# Mutating an antibody Fv against an Rdx family protein

The target is an Rdx family protein: MARVEIEYCVPCGYRNRALQVAEGVLAGLETELDECRLTMGDHGVFVVRLDDEVVFDVSEDEFDVDAIVRTVRRAL

The starting Fv, numbered sequentially along each chain: VH: QVQLVQSGAEVKKPGESLKISCKGSGYKFDYYNHGWVRQKPGKGLEWVGIINDDFTTPRYSPSFQGLVTFSADKSSSTAYLQWSSLQASDTAIYYCARYGFGGGPSDKGVWGQGTTVTVSS VL: QSVLTQPPSASGTPGQRVTISCSGGSSDDDDYTFNWYQQLPATAPKLLIYNDNKRPSGVSDRFSGSKSGTSASLAISGLQSVDEADYFCAAFDYRSFVWLFGGGTKLTVL

Modelled complex:
């Protein structure tokens, strides 16, 4: 079972960023996944998880949709 | 190299319109929100507002709501701040910034050089 | 409209620790996240502290931030003459979804 979660800060205006990641993940990996979920958060959060494991955190990494999708693919 | 380059200084009269620009380079412009901060002569910084990275959702400081308009153009990687009718109280330096960690202005210190707007009779 | 209040000036001598305060108007400190900016004369502001106490890469560990209630503090340890600048706090207000800036503190290194 493979589940992607994208948690993003709503008041920070990260909605479109989250949608771009979701679009990239689905376009590349939807046949490999059981779920792609958007989770509303706050306080600057932007985190992508595969099966509850963090694979991208905006506090640690440069934002790049293609790189995030590659990281998720490698972890499947 | 990540850069924001703003349009040049402006001298205007009250009631005139103005549109100033902020061109981003060295990154994918539609990955980030962009916004504006004002600094009046001898004063501190004031948040003007932000436009989201799909260029459809501006959020303005309450002090600027209805007074300015944000827009952006993905094909030229440029954000815009415009007034339909300038007032003398709009005299200031206007900085653009790419938004980053914590949703605040200036991701890793990326600010434009500022555009000086002078409005006087 | 909410404001952040900073002392208009601060001073210290080289090697000392100086703190700059920033006071918000909210009654709930979970509603604010604080940033700090340094502005040298005739330049754009530089981010020093974000998310209350985090430093971007390339910012000296002599700068530190903290939050207590609706207030924040910037500390500068090992004060140097190059630290002479204006310092601004900013806060994101999660109740109204706006950024607020303090009036700034002019730091003089004696």
């Amino acid at each position: 079972m493979a589940r992607v979660e994208i948690e993003y800060c709503v008041p920070c205006g990260y909605r479109n960023r989250a949608l771009q990641v979701a679009e990239g993940v689905l376009a590349g990996l939807e046949t490999e996944l059981d779920e792609c979920r958007l989770t509303m958060g706050d306080h600057g959060v932007f985190v992508v998880r595969l099966d509850d494991e963090v694979v991208f955190d905006v506090s640690e990494d440069e934002f790049d949709v293609d790189a995030i999708v590659r990281t998720v693919r490698r972890a499947l | 190299q990540v850069q924001l380059v703003q349009s040049g200084a402006e001298v205007k009269k009250p009631g005139e319109s103005l549109k100033i620009s902020c061109k981003g380079s060295g990154y994918k412009f539609d990955y980030y929100n962009h916004g504006w901060v004002r600094q009046k002569p001898g004063k501190g910084l004031e948040w003007v507002g932000i436009i989201n990275d799909d260029f459809t959702t501006p959020r303005y400081s309450p002090s600027f709501q209805g007074l300015v308009t944000f827009s952006a153009d993905k094909s030229s990687s440029t954000a815009y701040l415009q007034w339909s009718s300038l007032q003398a109280s709009d005299t200031a330096i206007y900085y653009c910034a790419r938004y980053g960690f914590g949703g605040g202005p200036s991701d890793k210190g990326v600010w434009g050089q500022g555009t000086t707007v002078t409005v006087s009779s | 409209q909410s404001v952040l209040t900073q002392p208009p000036s601060a001073s210290g001598t080289p090697g000392q620790r100086v703190t700059i305060s920033c006071s918000g108007g909210s009654s709930d400190d979970d509603d604010y996240t604080f940033n700090w900016y340094q502005q040298l004369p005739a330049t754009a502001p530089k981010l020093l502290i974000y998310n209350d106490n985090k430093r971007p890469s390339g910012v000296s560990d002599r700068f530190s931030g903290s939050k207590s209630g609706t207030s924040a503090s910037l500390a500068i340890s090992g004060l140097q003459s190059v630290d002479e600048a204006d310092y601004f706090c900013a806060a994101f207000d999660y109740r109204s979804f706006v950024w607020l800036f303090g009036g700034g503190t002019k730091l003089t290194v004696l």

All structures and binding outcomes here come from calculation, and none has been measured.

## Round 1: VL Phe97→Tyr

What does adding a hydroxyl to this CDR-L3 ring do?

Result: Predicted affinity is much higher, and this becomes the running best. Phe97 rested only on target Pro11. Tyr97 also reaches Cys9, Cys12 and His43 and hydrogen-bonds to the His43 backbone. That polar anchor plausibly helps seat the ring, though several VH contacts rearrange too.

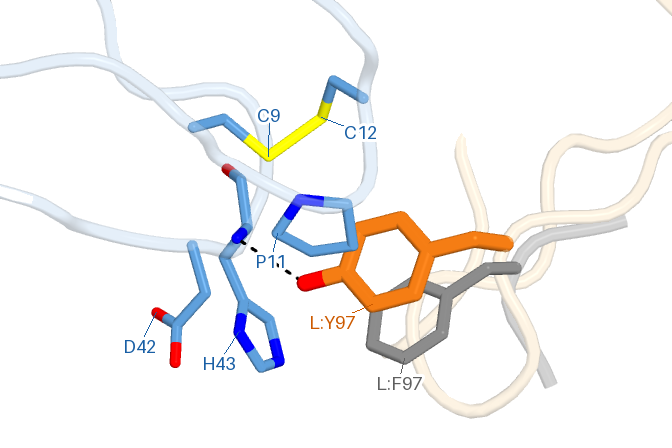
VL Phe97→Tyr near target Cys9, Pro11, Cys12 and His43, overlaid on the new pose, with the old side chain gray, the new one orange and target residues blue. Each close-up shows one of several predicted models, with close polar atoms joined by dashes; the discussion ignores those that don't recur across predictions.

## Round 2: VH Asn52→Leu + VH Asp53→Phe + VH Gly102→Thr + VL Tyr94→Asp

What happens when three loops change together?

Result: The calculation strongly disfavors the combination. Previously, Asn52 touched target Gly13, Asp53 bonded to Asn16 and Arg17, the Gly102 backbone bonded to Tyr14, and Tyr94 lay against His43 and Gly44. The variant cannot be placed reliably, so its contacts are unknown and no single mutation can be blamed.

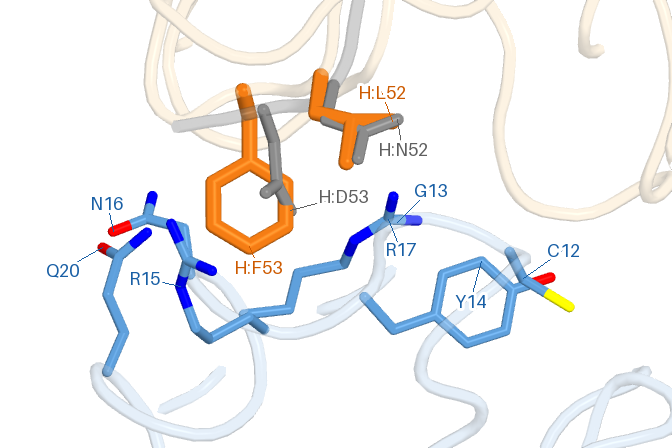
VH Asp53→Phe and Asn52→Leu, overlaid on the earlier pose near target Gly13, Asn16 and Arg17.

## Round 3: VH Asn33→Phe

How does a ring compare with an amide in CDR-H1?

Result: Predicted affinity is lower. Asn33 hydrogen-bonded to target Arg17 and the backbone of Cys12 and Gly13. Phe33 leans on Gly13 and Tyr14 but cannot make those bonds, and nearby contacts with Gln20 disappear. This spot appears to suit a polar side chain.

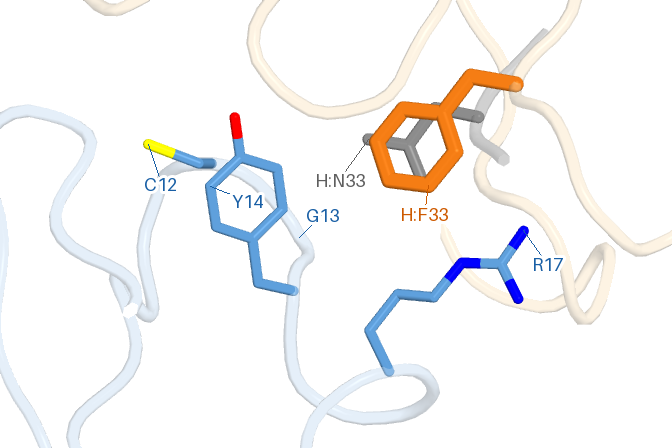
VH Asn33→Phe beside target Cys12, Gly13, Tyr14 and Arg17.

## Round 4: VL Tyr94→Phe

What is the hydroxyl worth at this CDR-L3 position?

Result: Predicted affinity is about the same, and Tyr94 stays. Tyrosine touched target His43 and Gly44, while phenylalanine keeps only His43. The hydroxyl had no hydrogen bond to the target in the running best, which may explain the indifference.

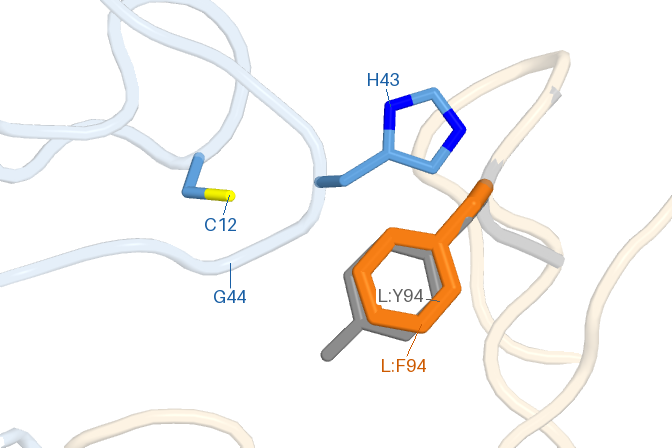
VL Tyr94→Phe near target His43 and Gly44.

## Round 5: VH Tyr31→Val + VH Asp54→Leu + VH Arg59→Leu + VH Phe101→Ser

What follows from altering all three VH loops?

Result: This set is heavily disfavored by the calculation. The pose shifts, and Val31 lacks the tyrosine's packing on target Gln20, Phe63 and Val65. Leu54 trades a salt bridge to Arg15 for contact with Arg17, and Leu59 drops a bond to the Cys12 backbone. Ser101 replaces broad, largely aromatic packing with a bond to the Phe63 backbone. These losses cannot be weighed separately.

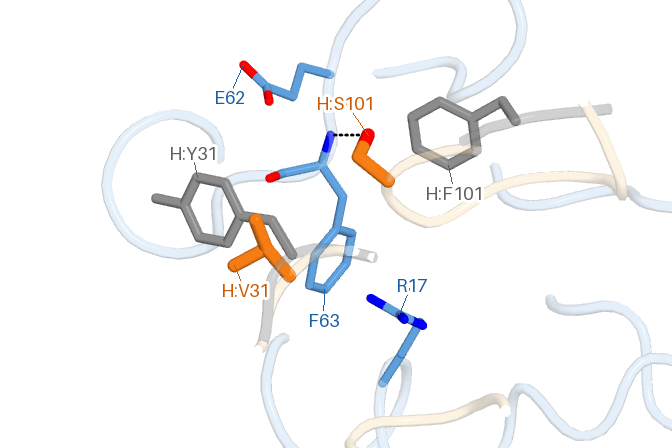
VH Phe101→Ser and Tyr31→Val near target Arg17, Glu62 and Phe63, with the old binder overlaid on the new pose.

## Round 6: VH Tyr31→Glu

Can an acid stand in for this CDR-H1 ring?

Result: Predicted affinity is far lower. Glu31 keeps the backbone hydrogen bond to target Arg17 but loses the packing on Gln20, Phe63 and Val65. A charged side chain is probably a poor cover for this largely nonpolar patch.

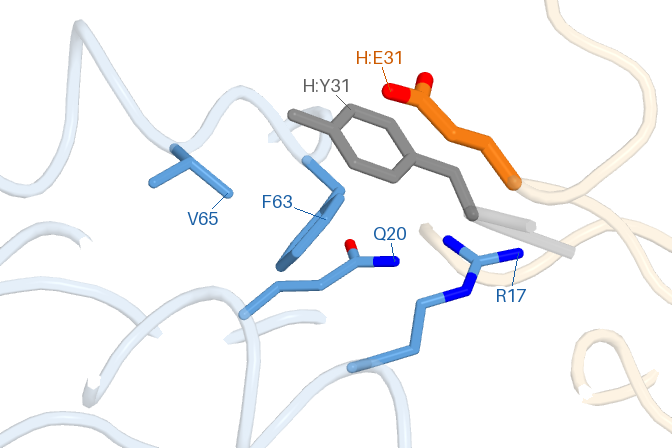
VH Tyr31→Glu with target Arg17, Gln20, Phe63 and Val65.

## Round 7: VH Asn52→Glu + VH Pro58→Ile + VH Phe101→Pro + VL Tyr97→Gly

How does the Fv fare with two rings removed and CDR-H2 altered?

Result: The calculation favors it, and all four mutations are carried forward. Glu52 touches target Gly13 as asparagine did, and position 58 has no lasting contact either way. Pro101 gives up extensive packing and only grazes Tyr14, while Gly97 merely brushes Pro11. Meanwhile VH Asp53, Asp54 and Thr57 gain contacts with target Asn16 or Arg15. The contacts do not readily explain the gain, and no mutation can be credited alone.

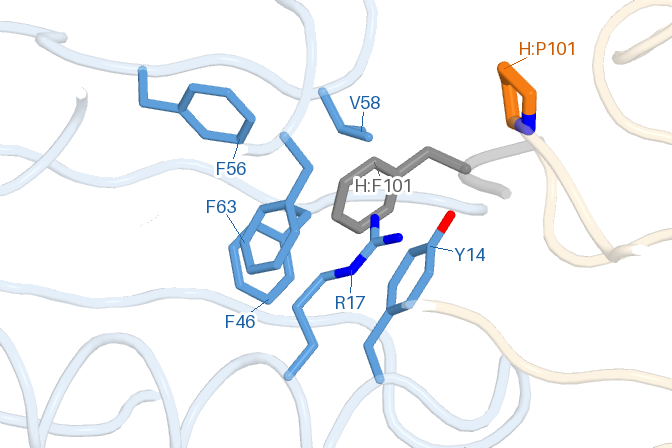
VH Phe101→Pro near target Tyr14, Arg17, Phe46, Phe56, Val58 and Phe63.

## Round 8: VH Tyr99→Glu + VL Tyr94→Phe

What does an acid in CDR-H3 do alongside phenylalanine in CDR-L3?

Result: Predicted affinity is higher, and both mutations join the running best. VH Tyr99 had no consistent contact, whereas Glu99 forms a salt bridge with target Arg17, as VH Asp107 now does too. VL Phe94 keeps target Cys9 and His43, exchanging Pro11 for Cys12 and Gly44. Charge pairing is a plausible cause, since Phe94 was neutral in round 4, but its surroundings have since changed.

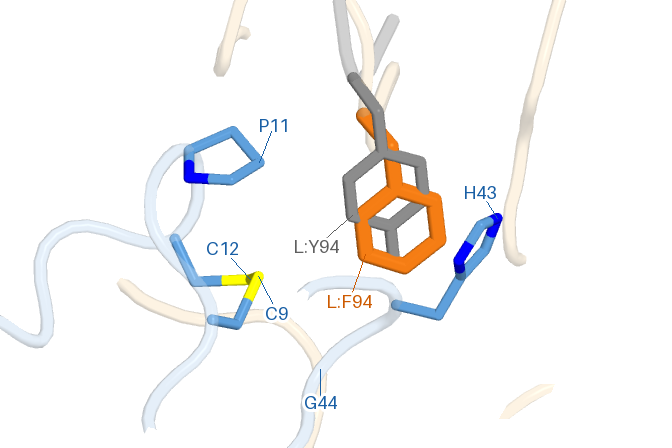
VL Tyr94→Phe among target Cys9, Pro11, Cys12, His43 and Gly44.

## Round 9: VL Phe94→Gly

Does this CDR-L3 position need a side chain?

Result: Glycine is disfavored by the calculation. The ring covered target Cys9, Cys12, His43 and Gly44, while Gly94 scarcely reaches Pro11. Leaving that surface uncovered is the likely cost.

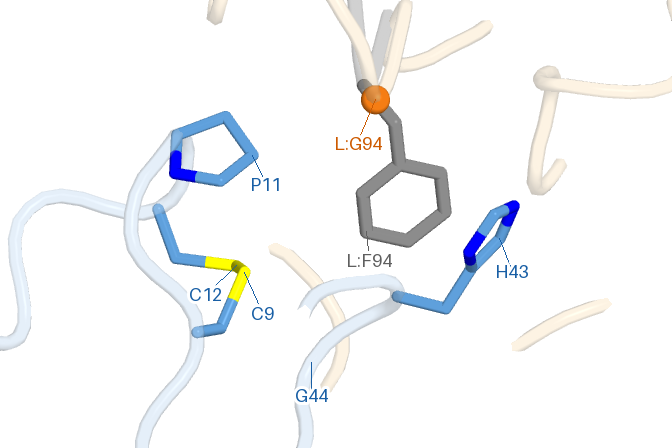
VL Phe94→Gly near target Cys9, Pro11, Cys12, His43 and Gly44.

## Round 10: VH Gly104→Val + VL Phe92→Ile

What do branched side chains do in CDR-H3 and CDR-L3?

Result: The pair has lower predicted affinity. Val104 packs against target Tyr14, which glycine only skimmed, but Ile92 loses most of the ring's contact with Pro11 and Cys12. The salt bridge from VH Asp107 to target Arg17 also goes. Either mutation could be responsible.

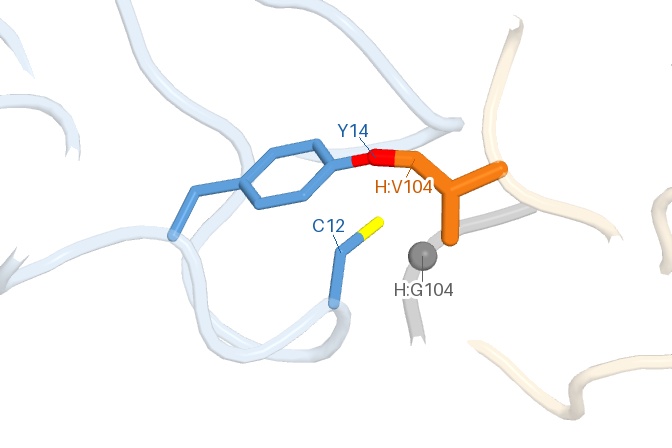
VH Gly104→Val beside target Cys12 and Tyr14.

## Round 11: VH Asp53→Lys + VH Pro105→Gly

What comes of reversing a CDR-H2 charge while loosening CDR-H3?

Result: Predicted affinity is much lower. Asp53 had hydrogen-bonded to target Asn16 and Gln20, and Pro105 sat against Cys12. No dependable pose emerges for the variant. Lysine may be repelled by target Arg15 and Arg17, and glycine may leave the loop too flexible, but neither effect is isolated.

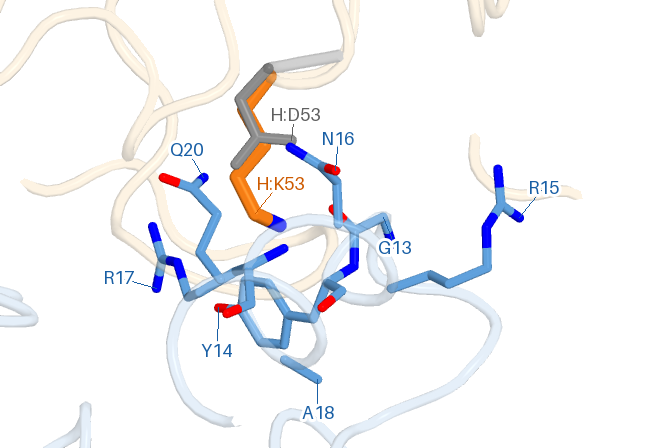
VH Asp53→Lys, overlaid on the earlier pose near target Arg15, Asn16, Arg17 and Gln20.

## Round 12: VH Asp30→Thr

Does the charge matter at this CDR-H1 position?

Result: The calculation has no clear preference, so Asp30 remains. Both residues bond to target Gln20 through their own backbone, which probably makes the side chain less important.

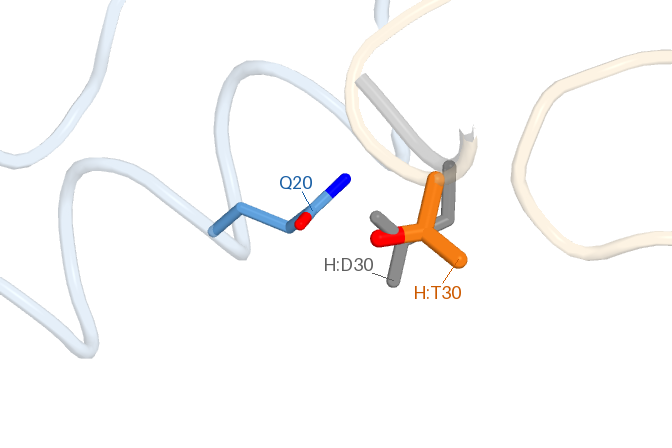
VH Asp30→Thr beside target Gln20.

## Round 13: VH Asp54→Leu

How does leucine fare on its own in CDR-H2?

Result: It is strongly disfavored by the calculation. Asp54 formed a salt bridge with target Arg15 and touched Asn16, while Leu54 holds no lasting contact. VH Asp53 switches to Arg15 but loses its bonds to Asn16 and Gln20. One acid apparently cannot do the work of two.

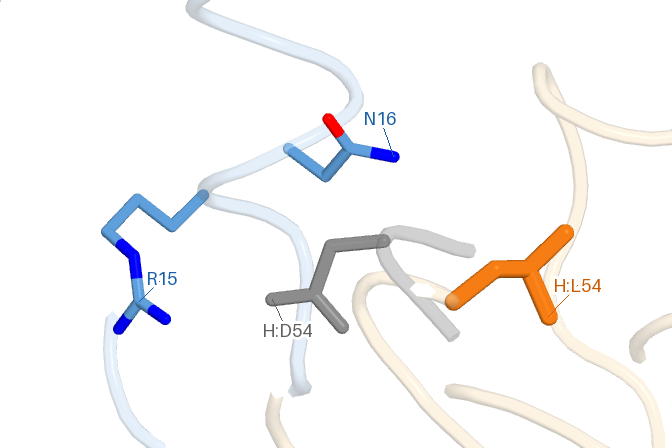
VH Asp54→Leu near target Arg15 and Asn16.

## Round 14: VH Tyr31→Val + VL Phe94→Met

Can aliphatic side chains replace these two rings?

Result: Predicted affinity comes out lower. Tyr31 spanned target Gln20, Phe63, Asp64 and Val65, whereas Val31 packs only against Phe63 and adds a backbone bond to Arg17. Met94 touches Pro11 and His43 but leaves Cys9, Cys12 and Gly44. Reduced coverage at either site could explain the drop.

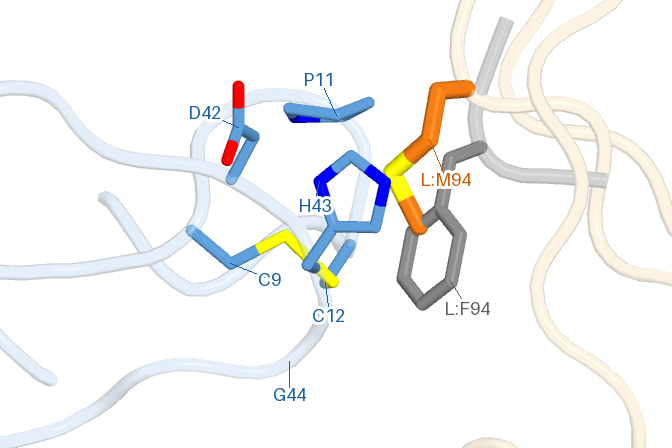
VL Phe94→Met among target Cys9, Pro11, Cys12, His43 and Gly44.

## Round 15: VH Glu99→Leu

What happens when this CDR-H3 acid becomes nonpolar?

Result: The calculation disfavors leucine by a wide margin. Leu99 makes no persistent contact, and target Arg17 loses its salt bridges to both VH Glu99 and VH Asp107. This supports the idea that charge pairing helped in round 8.

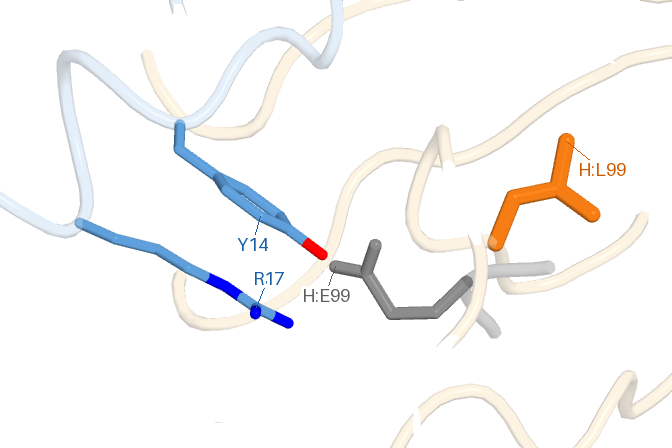
VH Glu99→Leu near target Tyr14 and Arg17.

## Round 16: VL Phe94→Asn

How does a small amide compare with the CDR-L3 ring?

Result: Predicted affinity is essentially unchanged, and Phe94 is kept. Asn94 covers less surface but still touches target His43 and hydrogen-bonds to its backbone, while VH gains several hydrogen bonds and loses one. Polar bonding may offset the lost packing, an option glycine's missing side chain could not offer.

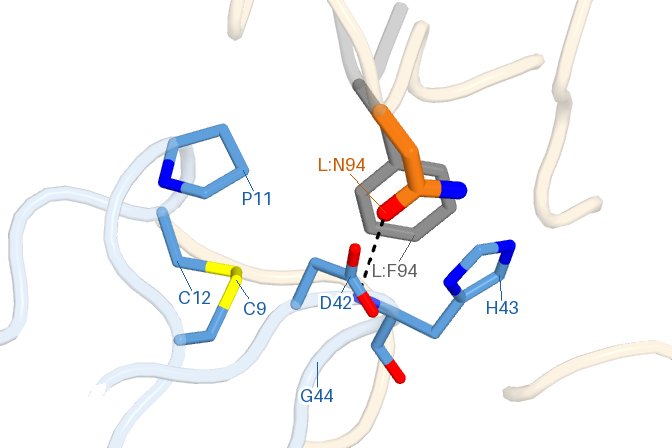
VL Phe94→Asn near target Cys9, Cys12, His43 and Gly44.

## Round 17: VH Asp54→Val

What does a shorter nonpolar residue do at this CDR-H2 site?

Result: Predicted affinity is far lower. Like leucine, valine loses the contacts with target Arg15 and Asn16, and VH Asp53 again lets go of Gln20. Two sizes of hydrophobic side chain faring alike points to the missing carboxylate.

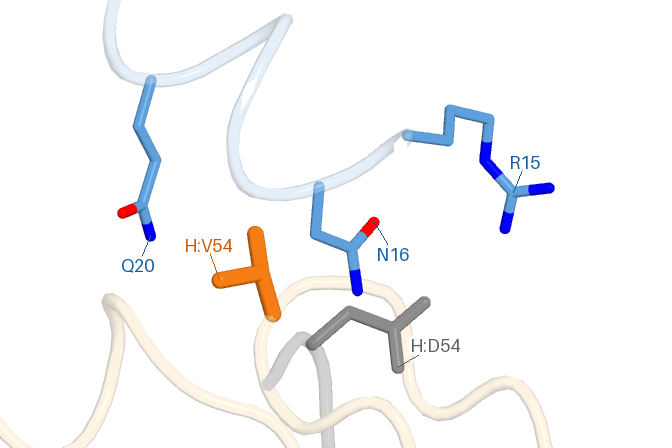
VH Asp54→Val near target Arg15, Asn16 and Gln20.

## The final design

The best design overall comes from round 8, with much higher predicted affinity than the start and a confidently modelled interface. It carries VH Asn52→Glu + VH Pro58→Ile + VH Tyr99→Glu + VH Phe101→Pro + VL Tyr94→Phe + VL Phe97→Gly.

Its sequence: VH: QVQLVQSGAEVKKPGESLKISCKGSGYKFDYYNHGWVRQKPGKGLEWVGIIEDDFTTIRYSPSFQGLVTFSADKSSSTAYLQWSSLQASDTAIYYCAREGPGGGPSDKGVWGQGTTVTVSS VL: QSVLTQPPSASGTPGQRVTISCSGGSSDDDDYTFNWYQQLPATAPKLLIYNDNKRPSGVSDRFSGSKSGTSASLAISGLQSVDEADYFCAAFDFRSGVWLFGGGTKLTVL

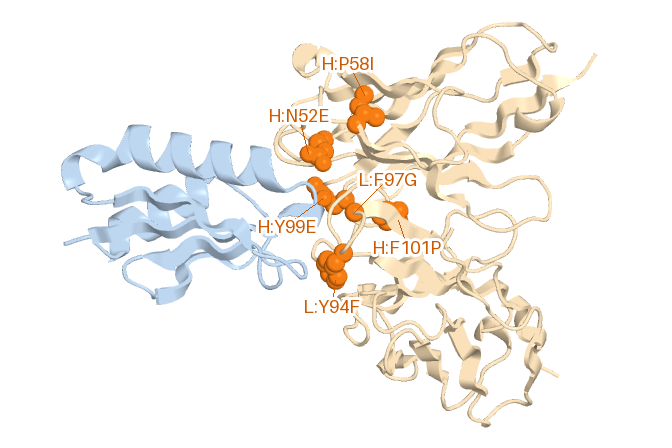
The final complex, with the target pale blue, the binder pale orange and side chains that differ from the start as orange spheres.

## What does this target want from a binder?

The predictions favor acids facing the target's helical arginines, with VH Asp54 at Arg15 and VH Glu99 at Arg17, joined by VH Asp107. Polar residues complete this region in the model: VH Asp53 bonds to target Asn16 and Gln20, and VH Asn33 to the Gly13 backbone.

They also favor a broad ring at VH 31, over target Phe63 and Val65. VL 94 appears to need a side chain that engages target His43, whether an aromatic ring or asparagine. VL Phe92 and VH Pro105 pack against target Cys12, though neither was changed alone. VH 30 accepts aspartate or threonine, and the rings at VH 101 and VL 97 could be dropped within one particular combination despite their many contacts.

The calculations advise against nonpolar replacements for the acids at VH 54 and 99, phenylalanine at VH 33, glutamate at VH 31 and glycine at VL 94.